Mutating a nanobody against a ribosomal protein acetyltransferase

The target was the [ribosomal protein bS18]-alanine N-acetyltransferase of Lachnospira, possibly a single domain of it. The site spanned several strands and the neighbouring helix and loops, mixing aromatic side chains with charged ones.

Target sequence: MNNIDIDILKEEDLDEVSRIEEETFSTPWSRDSFKDTIDNDNTLYLVAYKDGEVAGYAGLWQSLDEGEITNVAIDSRFRRLGIAYKLMNILEEKGHERGINAFFLEVRESNDKAIKLYEKLGFKHLGKRKNFYEKPREDALIMSKIINNDNN

Starting nanobody: QVQLQESGGGLVMTGGSLRLSCAVSGRTLSNGIMAWFRQAPGKEREFVSGMNLPNGATYSADSVKDRFTISRDKTKNTVYLQMNSLKPEDTAVYYCAARKGPLMFRIPLEESYNYWGQGTQVTVSS

Structure prediction before any mutation:
Amino acid sequence: MNNIDIDILKEEDLDEVSRIEEETFSTPWSRDSFKDTIDNDNTLYLVAYKDGEVAGYAGLWQSLDEGEITNVAIDSRFRRLGIAYKLMNILEEKGHERGINAFFLEVRESNDKAIKLYEKLGFKHLGKRKNFYEKPREDALIMSKIINNDNN
Amino acid sequence: QVQLQESGGGLVMTGGSLRLSCAVSGRTLSNGIMAWFRQAPGKEREFVSGMNLPNGATYSADSVKDRFTISRDKTKNTVYLQMNSLKPEDTAVYYCAARKGPLMFRIPLEESYNYWGQGTQVTVSS
Repeated sequence: MNNIDIDILKEEDLDEVSRIEEETFSTPWSRDSFKDTIDNDNTLYLVAYKDGEVAGYAGLWQSLDEGEITNVAIDSRFRRLGIAYKLMNILEEKGHERGINAFFLEVRESNDKAIKLYEKLGFKHLGKRKNFYEKPREDALIMSKIINNDNN
Repeated sequence: QVQLQESGGGLVMTGGSLRLSCAVSGRTLSNGIMAWFRQAPGKEREFVSGMNLPNGATYSADSVKDRFTISRDKTKNTVYLQMNSLKPEDTAVYYCAARKGPLMFRIPLEESYNYWGQGTQVTVSS
């Protein structure tokens, strides 16, 4: 089974998603915060499975026609397999189907690999926020992707 | 519904400290943002400090970054603003605000907040 399966975050995924979150981020989301995304009409959280194991996740919160991408993480065992790219494409596709026309995210300014991934996905630099992150303290790059055509 | 009630305001001398509290009732926010704003007489309301509730990450305006600290007590469903080294220009009505959904880049943006307290007066005298 060399395929990546992607599905909606379920309660049975919470332990593994929380473990990956804690290993990936200096200020991780709580398990309860992930649980609160389940069956929530304002959210879209996806889990990627490799050979039946949780390999990564990505999710957004929707407000009207905008989506804030809050978490993108890949388990260290499954990196460099194109999983993040596939997750993000499906997240954007499903988000657009729900009426999202603009996607937003924040990323550490030093995270060159994530920034290049987001640029490849069509995200553009929107702005910068000084000292947004802690542990270590660092600026955030704010990026956005606008889906609508500019038909006048 | 979410309801917010500020307390802890008052009169304090320059260089003093105050701690503001924002009690959250109605519903516990686990996936949202909370922030403090302030409005001095004759001025527009401005961002002070905010928190992304799912992970506890904080962000503060440059003018208060080294003097004010936002924190949370999950067990009391309360957010605090610890204000140290107070200056006369910190005199304002301080407002607690909240929004459902973890929109971190929107923490300093007033229009992003759906729930507001009534405000508490802080007066810093010389």

All structures and effects here were computed, and real binding may differ. Numbering runs sequentially along each chain, without an antibody scheme. Mutations were always in the nanobody, and each variant was compared with the template, the best design so far.

1. The first variant put glycine in place of Ser30, arginine in place of both Pro54 and Thr58, and histidine in place of Met104. On the target, the serine had hydrogen-bonded to Ser33 and Asp36, the proline had rested on Trp29, the threonine had grazed Phe132, and the methionine had lain against Glu106 and Phe132. The set was expected to reduce affinity. No reliable pose emerged, perhaps because so many contacts changed together.

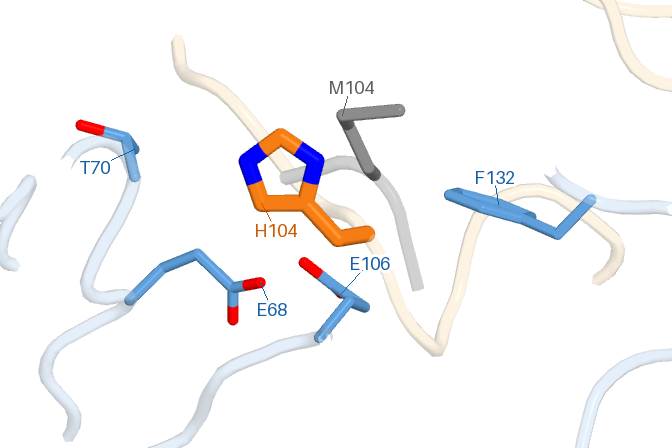
Histidine (orange) in place of Met104 (gray), laid onto the template's pose near target Glu106 and Phe132 (blue). Each close-up shows one of several predicted models, with close polar atoms joined by dashes; some don't hold up in repeat predictions, and the text doesn't count them.

2. Glutamate went in place of Pro54, which also shared a backbone hydrogen bond with target Ser30, and arginine in place of Pro108, which touched target Arg129. Reduced affinity was expected, and the pose was uncertain. Losing the prolines may have loosened both loops, and the new arginine could have repelled Arg129.

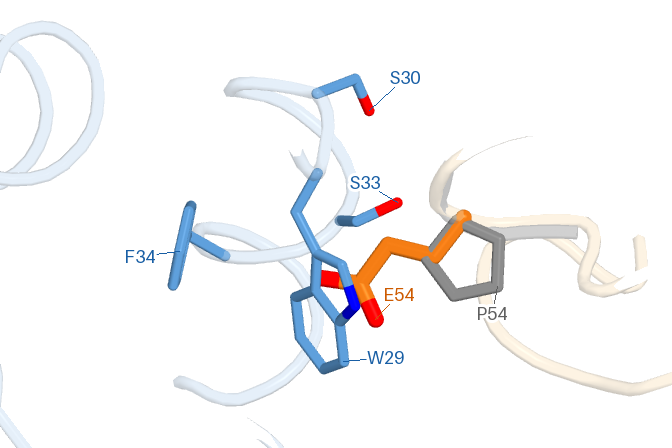
Glutamate in place of Pro54, overlaid on the template's pose near target Trp29 and Ser30.

3. Glycine in place of Ser30 returned, with phenylalanine in place of Gly101, leucine in place of Pro102 and isoleucine in place of Leu103. These CDR3 residues had respectively skimmed target Trp61, nestled against target Trp29, Trp61 and Thr70, and leaned on target Glu68. The combination was expected to lower affinity. It could not be placed confidently, possibly because the added bulk crowded Trp61.

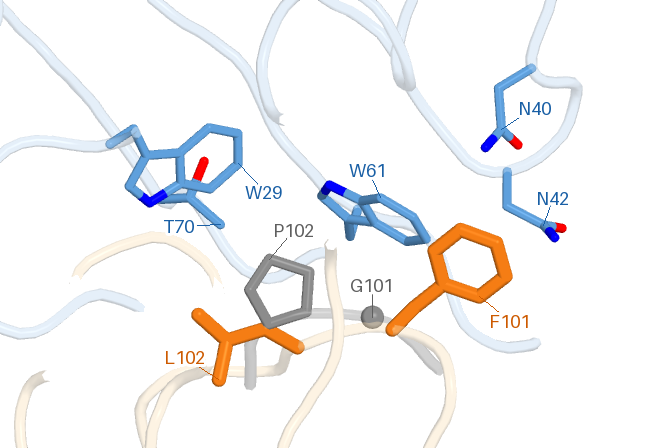
Leucine in place of Pro102 and phenylalanine in place of Gly101, overlaid near target Trp29, Trp61 and Thr70.

4. Leucine in place of Gly101, beside target Trp61, came with glycine in place of Leu103, against target Glu68. A reduction in affinity was expected, with no dependable pose. Glycine permits backbone angles that other residues resist, so moving it may have reshaped the loop while removing useful packing.

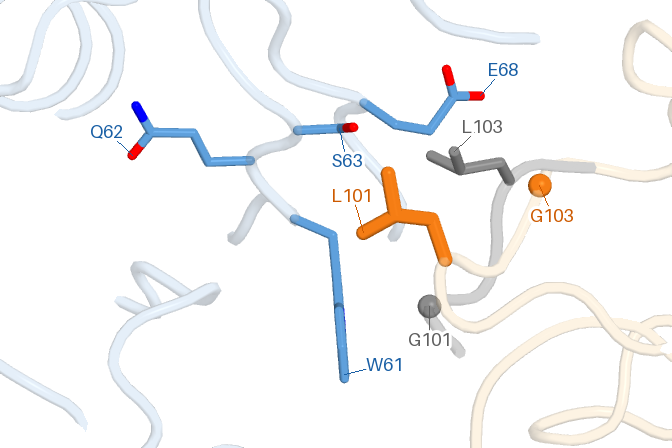
Leucine in place of Gly101 and glycine in place of Leu103, overlaid near target Trp61 and Glu68.

5. Leucine in place of Gly101 was joined by glutamate in place of Asn31, isoleucine in place of Thr58 and tyrosine in place of Phe105. The asparagine had touched target Ser33 and Trp61, and the phenylalanine target Glu68, Phe104 and Ile142. These mutations were expected to reduce affinity. The pose was unresolved, leaving tyrosine's own effect unknown.

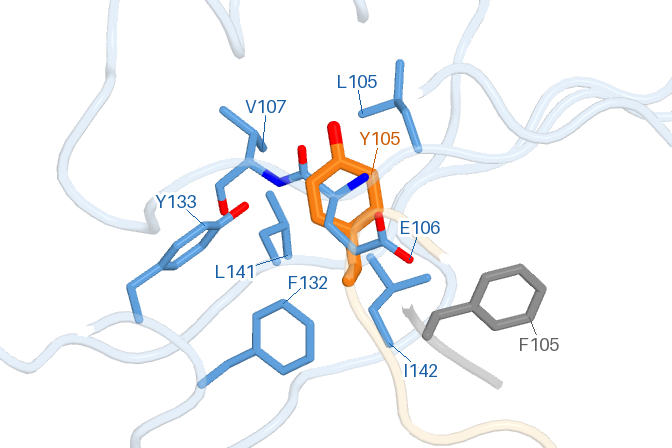
Tyrosine in place of Phe105, overlaid near target Glu106, Phe132 and Ile142.

6. Tryptophan in place of Tyr59, which lay against target Arg129 and Phe132, accompanied methionine in place of Gly101 and histidine in place of Leu103, near target Trp61 and Glu68. Affinity was expected to fall. Again no pose was trustworthy, and again Gly101 had gained a side chain, a possible shared cause.

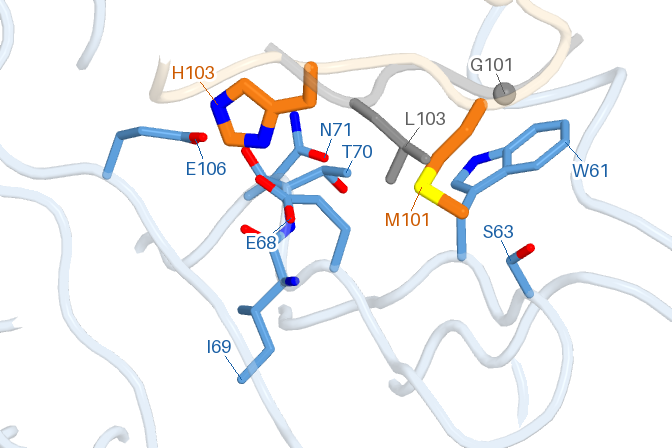
Histidine in place of Leu103 and methionine in place of Gly101, overlaid near target Trp61 and Glu68.

7. This variant had serine in place of Leu29, valine in place of Lys100 and tryptophan in place of Phe105. The leucine had made no lasting contact, the lysine had brushed target Trp61, and the phenylalanine had sat against target Phe104 and Ile142. The mutations were expected to enhance affinity, and this became the template. Tryptophan kept those contacts, extended to target Glu106 and Leu126, and hydrogen-bonded to target Glu68. Its larger ring plausibly filled this hydrophobic patch better, although the other mutations may have contributed.

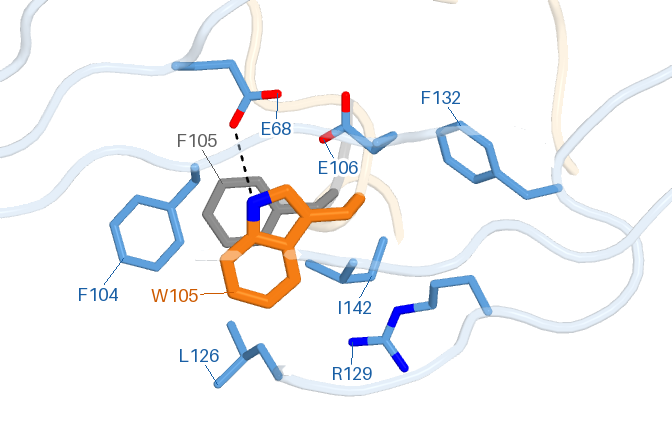
Tryptophan in place of Phe105 among target Glu68, Phe104, Leu126 and Ile142.

8. Methionine went in place of Ser30, the partner of target Ser33 and Asp36, and glutamate in place of Ala57, which just reached target Thr27. The pair was expected to reduce affinity greatly. No convincing pose remained, perhaps because serine's hydrogen bonds were lost without compensation.

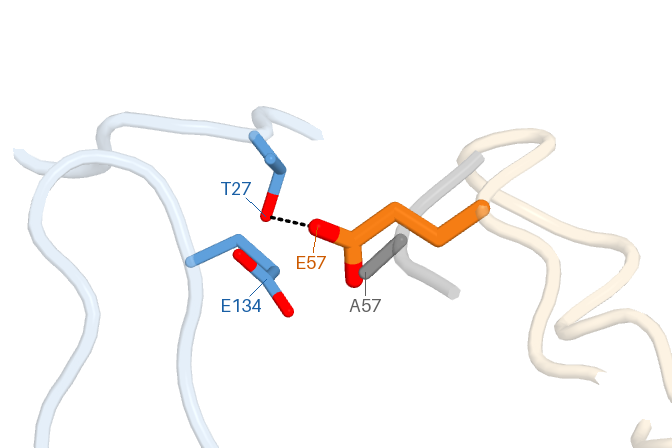
Glutamate in place of Ala57 near target Thr27 and Glu134.

9. The same two mutations were combined with valine in place of Pro102, which touched target Trp61 and Thr70, and lysine in place of Met104, which touched target Phe132. Together they were expected to enhance affinity, and all four were carried forward. The pose shifted. Met30 made no stable contact, while Glu57 hydrogen-bonded to target Thr27. Val102 retained the packing and added a backbone hydrogen bond to target Glu68, something proline, lacking an amide hydrogen, cannot donate. Lys104 hydrogen-bonded to target Glu106 and Phe132, and the nanobody's Arg99 gained a salt bridge to Glu68. The two CDR3 mutations jointly reversed the preceding outcome, probably by seating the loop better.

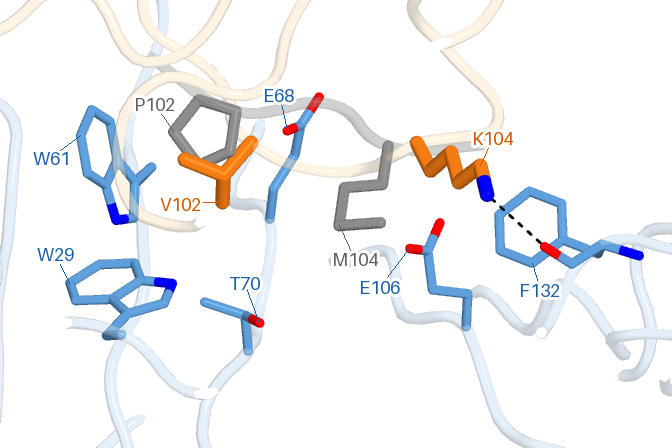
Valine in place of Pro102 and lysine in place of Met104, with target Trp61, Glu68, Glu106 and Phe132.

10. Threonine was tried in place of Pro54, now against target Trp29 and Trp61, with tryptophan in place of Arg99, the partner of target Glu68. A large reduction in affinity was expected. The pose became unreliable, plausibly because tryptophan cannot form the salt bridge and threonine lacks proline's rigid ring.

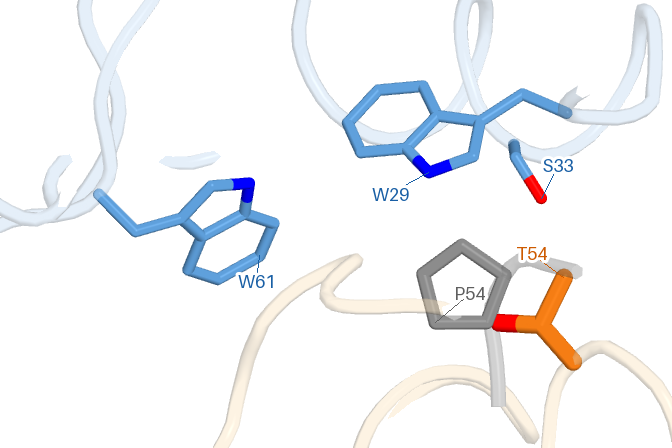
Threonine in place of Pro54 near target Trp29, Ser33 and Trp61.

11. Threonine in place of Asn31, by now only grazing target Trp61, was paired with lysine in place of Arg99, opposite target Glu68. Enhanced affinity was expected, making this the template. Lysine preserved the salt bridge, threonine stayed peripheral, and the nanobody's Pro54 lost its packing on Trp61. These contacts did not explain the gain.

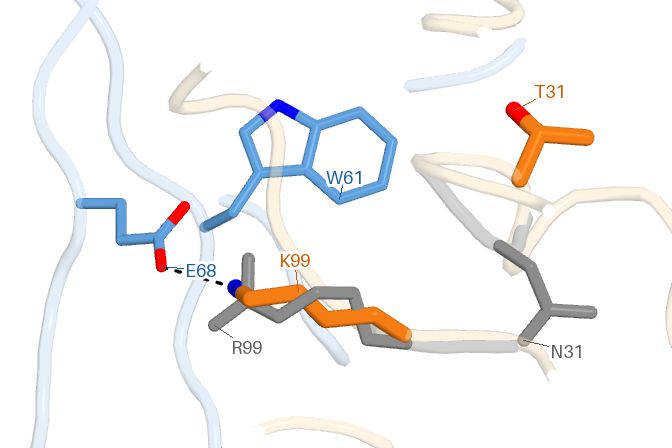
Threonine in place of Asn31 and lysine in place of Arg99, with target Trp61 and Glu68.

12. Next came aspartate in place of Thr31, lysine in place of Asn55, threonine in place of Val102 and valine in place of Leu103. On the target, the first two had bordered Trp61 and Thr27, the valine had touched Trp61 and Thr70, and the leucine Glu68, Phe104, Leu105 and Glu106. This was expected to reduce affinity sharply. No firm pose was found, and a more polar residue at 102 with a shorter one at 103 may have undermined the packing.

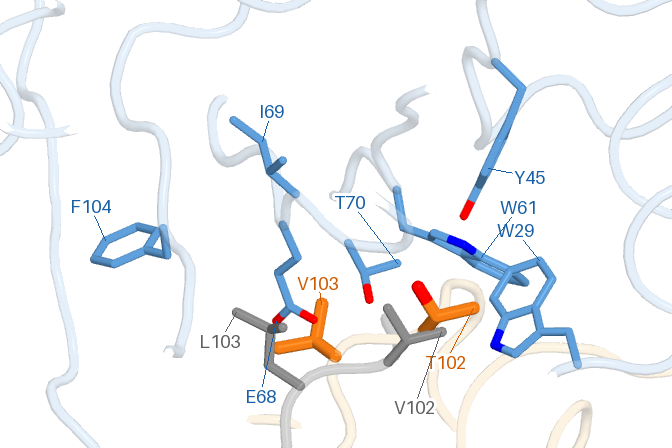
Valine in place of Leu103 and threonine in place of Val102, overlaid near target Trp61, Glu68 and Phe104.

13. Glutamine in place of Glu57, at target Thr27, came with arginine in place of Gly101 and asparagine in place of Val102, both near target Trp61. Methionine also went in place of Trp105, which lay against target Phe104, Leu126, Arg129, Phe132 and Ile142. Affinity was expected to drop steeply. The pose was indeterminate, and losing the broad indole ring was one plausible cause among several.

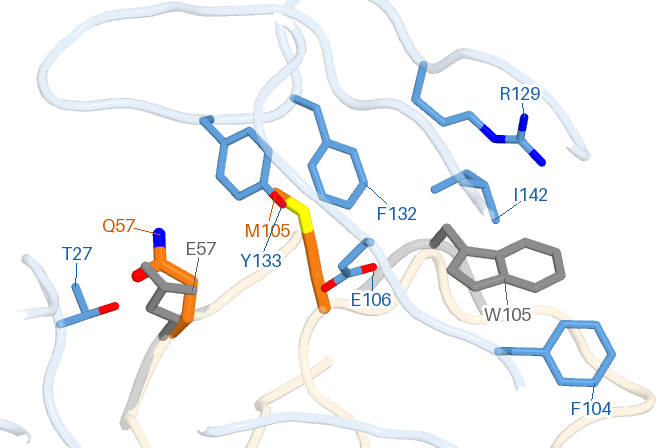
Methionine in place of Trp105 and glutamine in place of Glu57, overlaid near target Phe104, Ile142 and Thr27.

14. Threonine in place of Val102, against target Trp61 and Thr70, was combined with phenylalanine in place of Leu103, against target Glu68 and Phe104. The pair was expected to reduce affinity substantially. Phenylalanine kept leucine's contacts, but threonine lost Thr70, and the nanobody's Trp105 lost both its packing on target Leu126 and its backbone bond to target Glu106. The added polarity or bulk may have nudged the loop out of position.

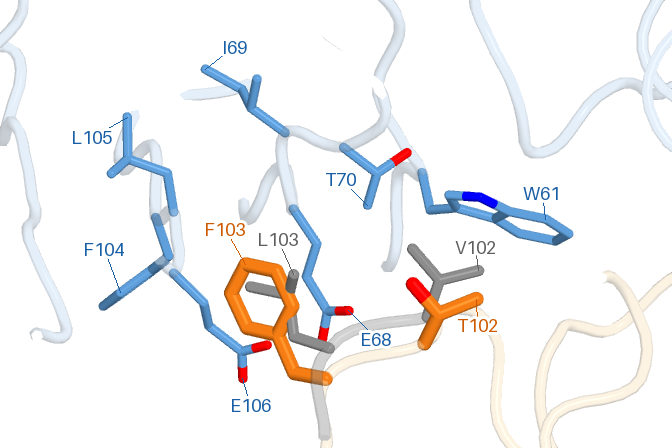
Phenylalanine in place of Leu103 and threonine in place of Val102, with target Trp61, Glu68, Thr70 and Phe104.

15. Threonine went in place of Val100, which rested on target Asn42, and lysine in place of Gly101, at the edge of target Trp61 and Glu68. Much reduced affinity was expected, and no credible pose resulted. Despite the nearby acid, position 101 may have had no room for lysine.

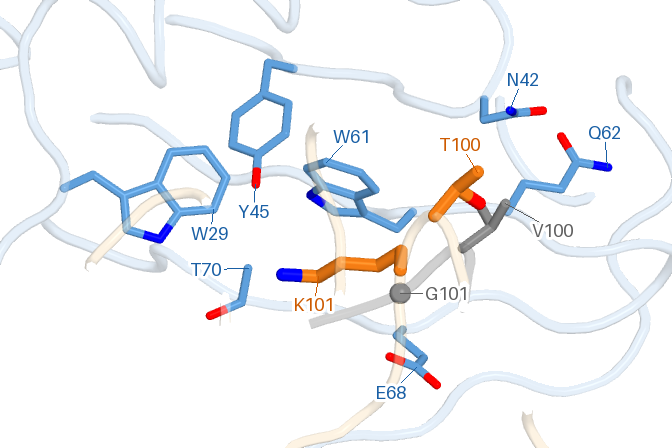
Lysine in place of Gly101 and threonine in place of Val100, overlaid near target Asn42, Trp61 and Glu68.

The best design was variant 11, carrying the mutations of variants 7, 9 and 11. Its modelled interface was confident, and it was expected to have greatly enhanced affinity over the start.

Final nanobody: QVQLQESGGGLVMTGGSLRLSCAVSGRTSMTGIMAWFRQAPGKEREFVSGMNLPNGETYSADSVKDRFTISRDKTKNTVYLQMNSLKPEDTAVYYCAAKVGVLKWRIPLEESYNYWGQGTQVTVSS

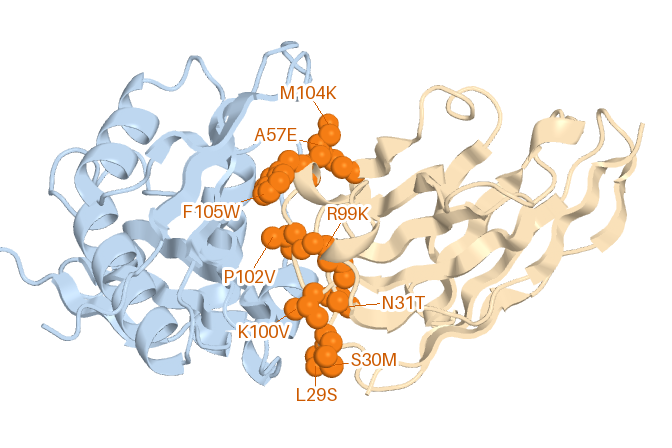
The final complex, with the target pale blue, the nanobody pale orange and mutated side chains as orange spheres.

The predictions favored an interface carried by CDR3. They preferred a small nonpolar side chain at nanobody position 102 against target Trp61 and Thr70, leucine at 103, and a large aromatic at 105 against target Phe104, Leu126, Phe132 and Ile142, with backbone hydrogen bonds from this stretch to target Glu68 and Glu106. Positive side chains at nanobody 99 and 106 suited target Glu68 and Glu66, and lysine at 104 suited target Phe132. In CDR2, Pro54 on target Trp29 and Glu57 on target Thr27 added support. The predictions argued against replacing the nanobody's Gly101, Pro54 or Leu103, making 102 polar, or removing the charge at 99, although each of these was tested only alongside other mutations.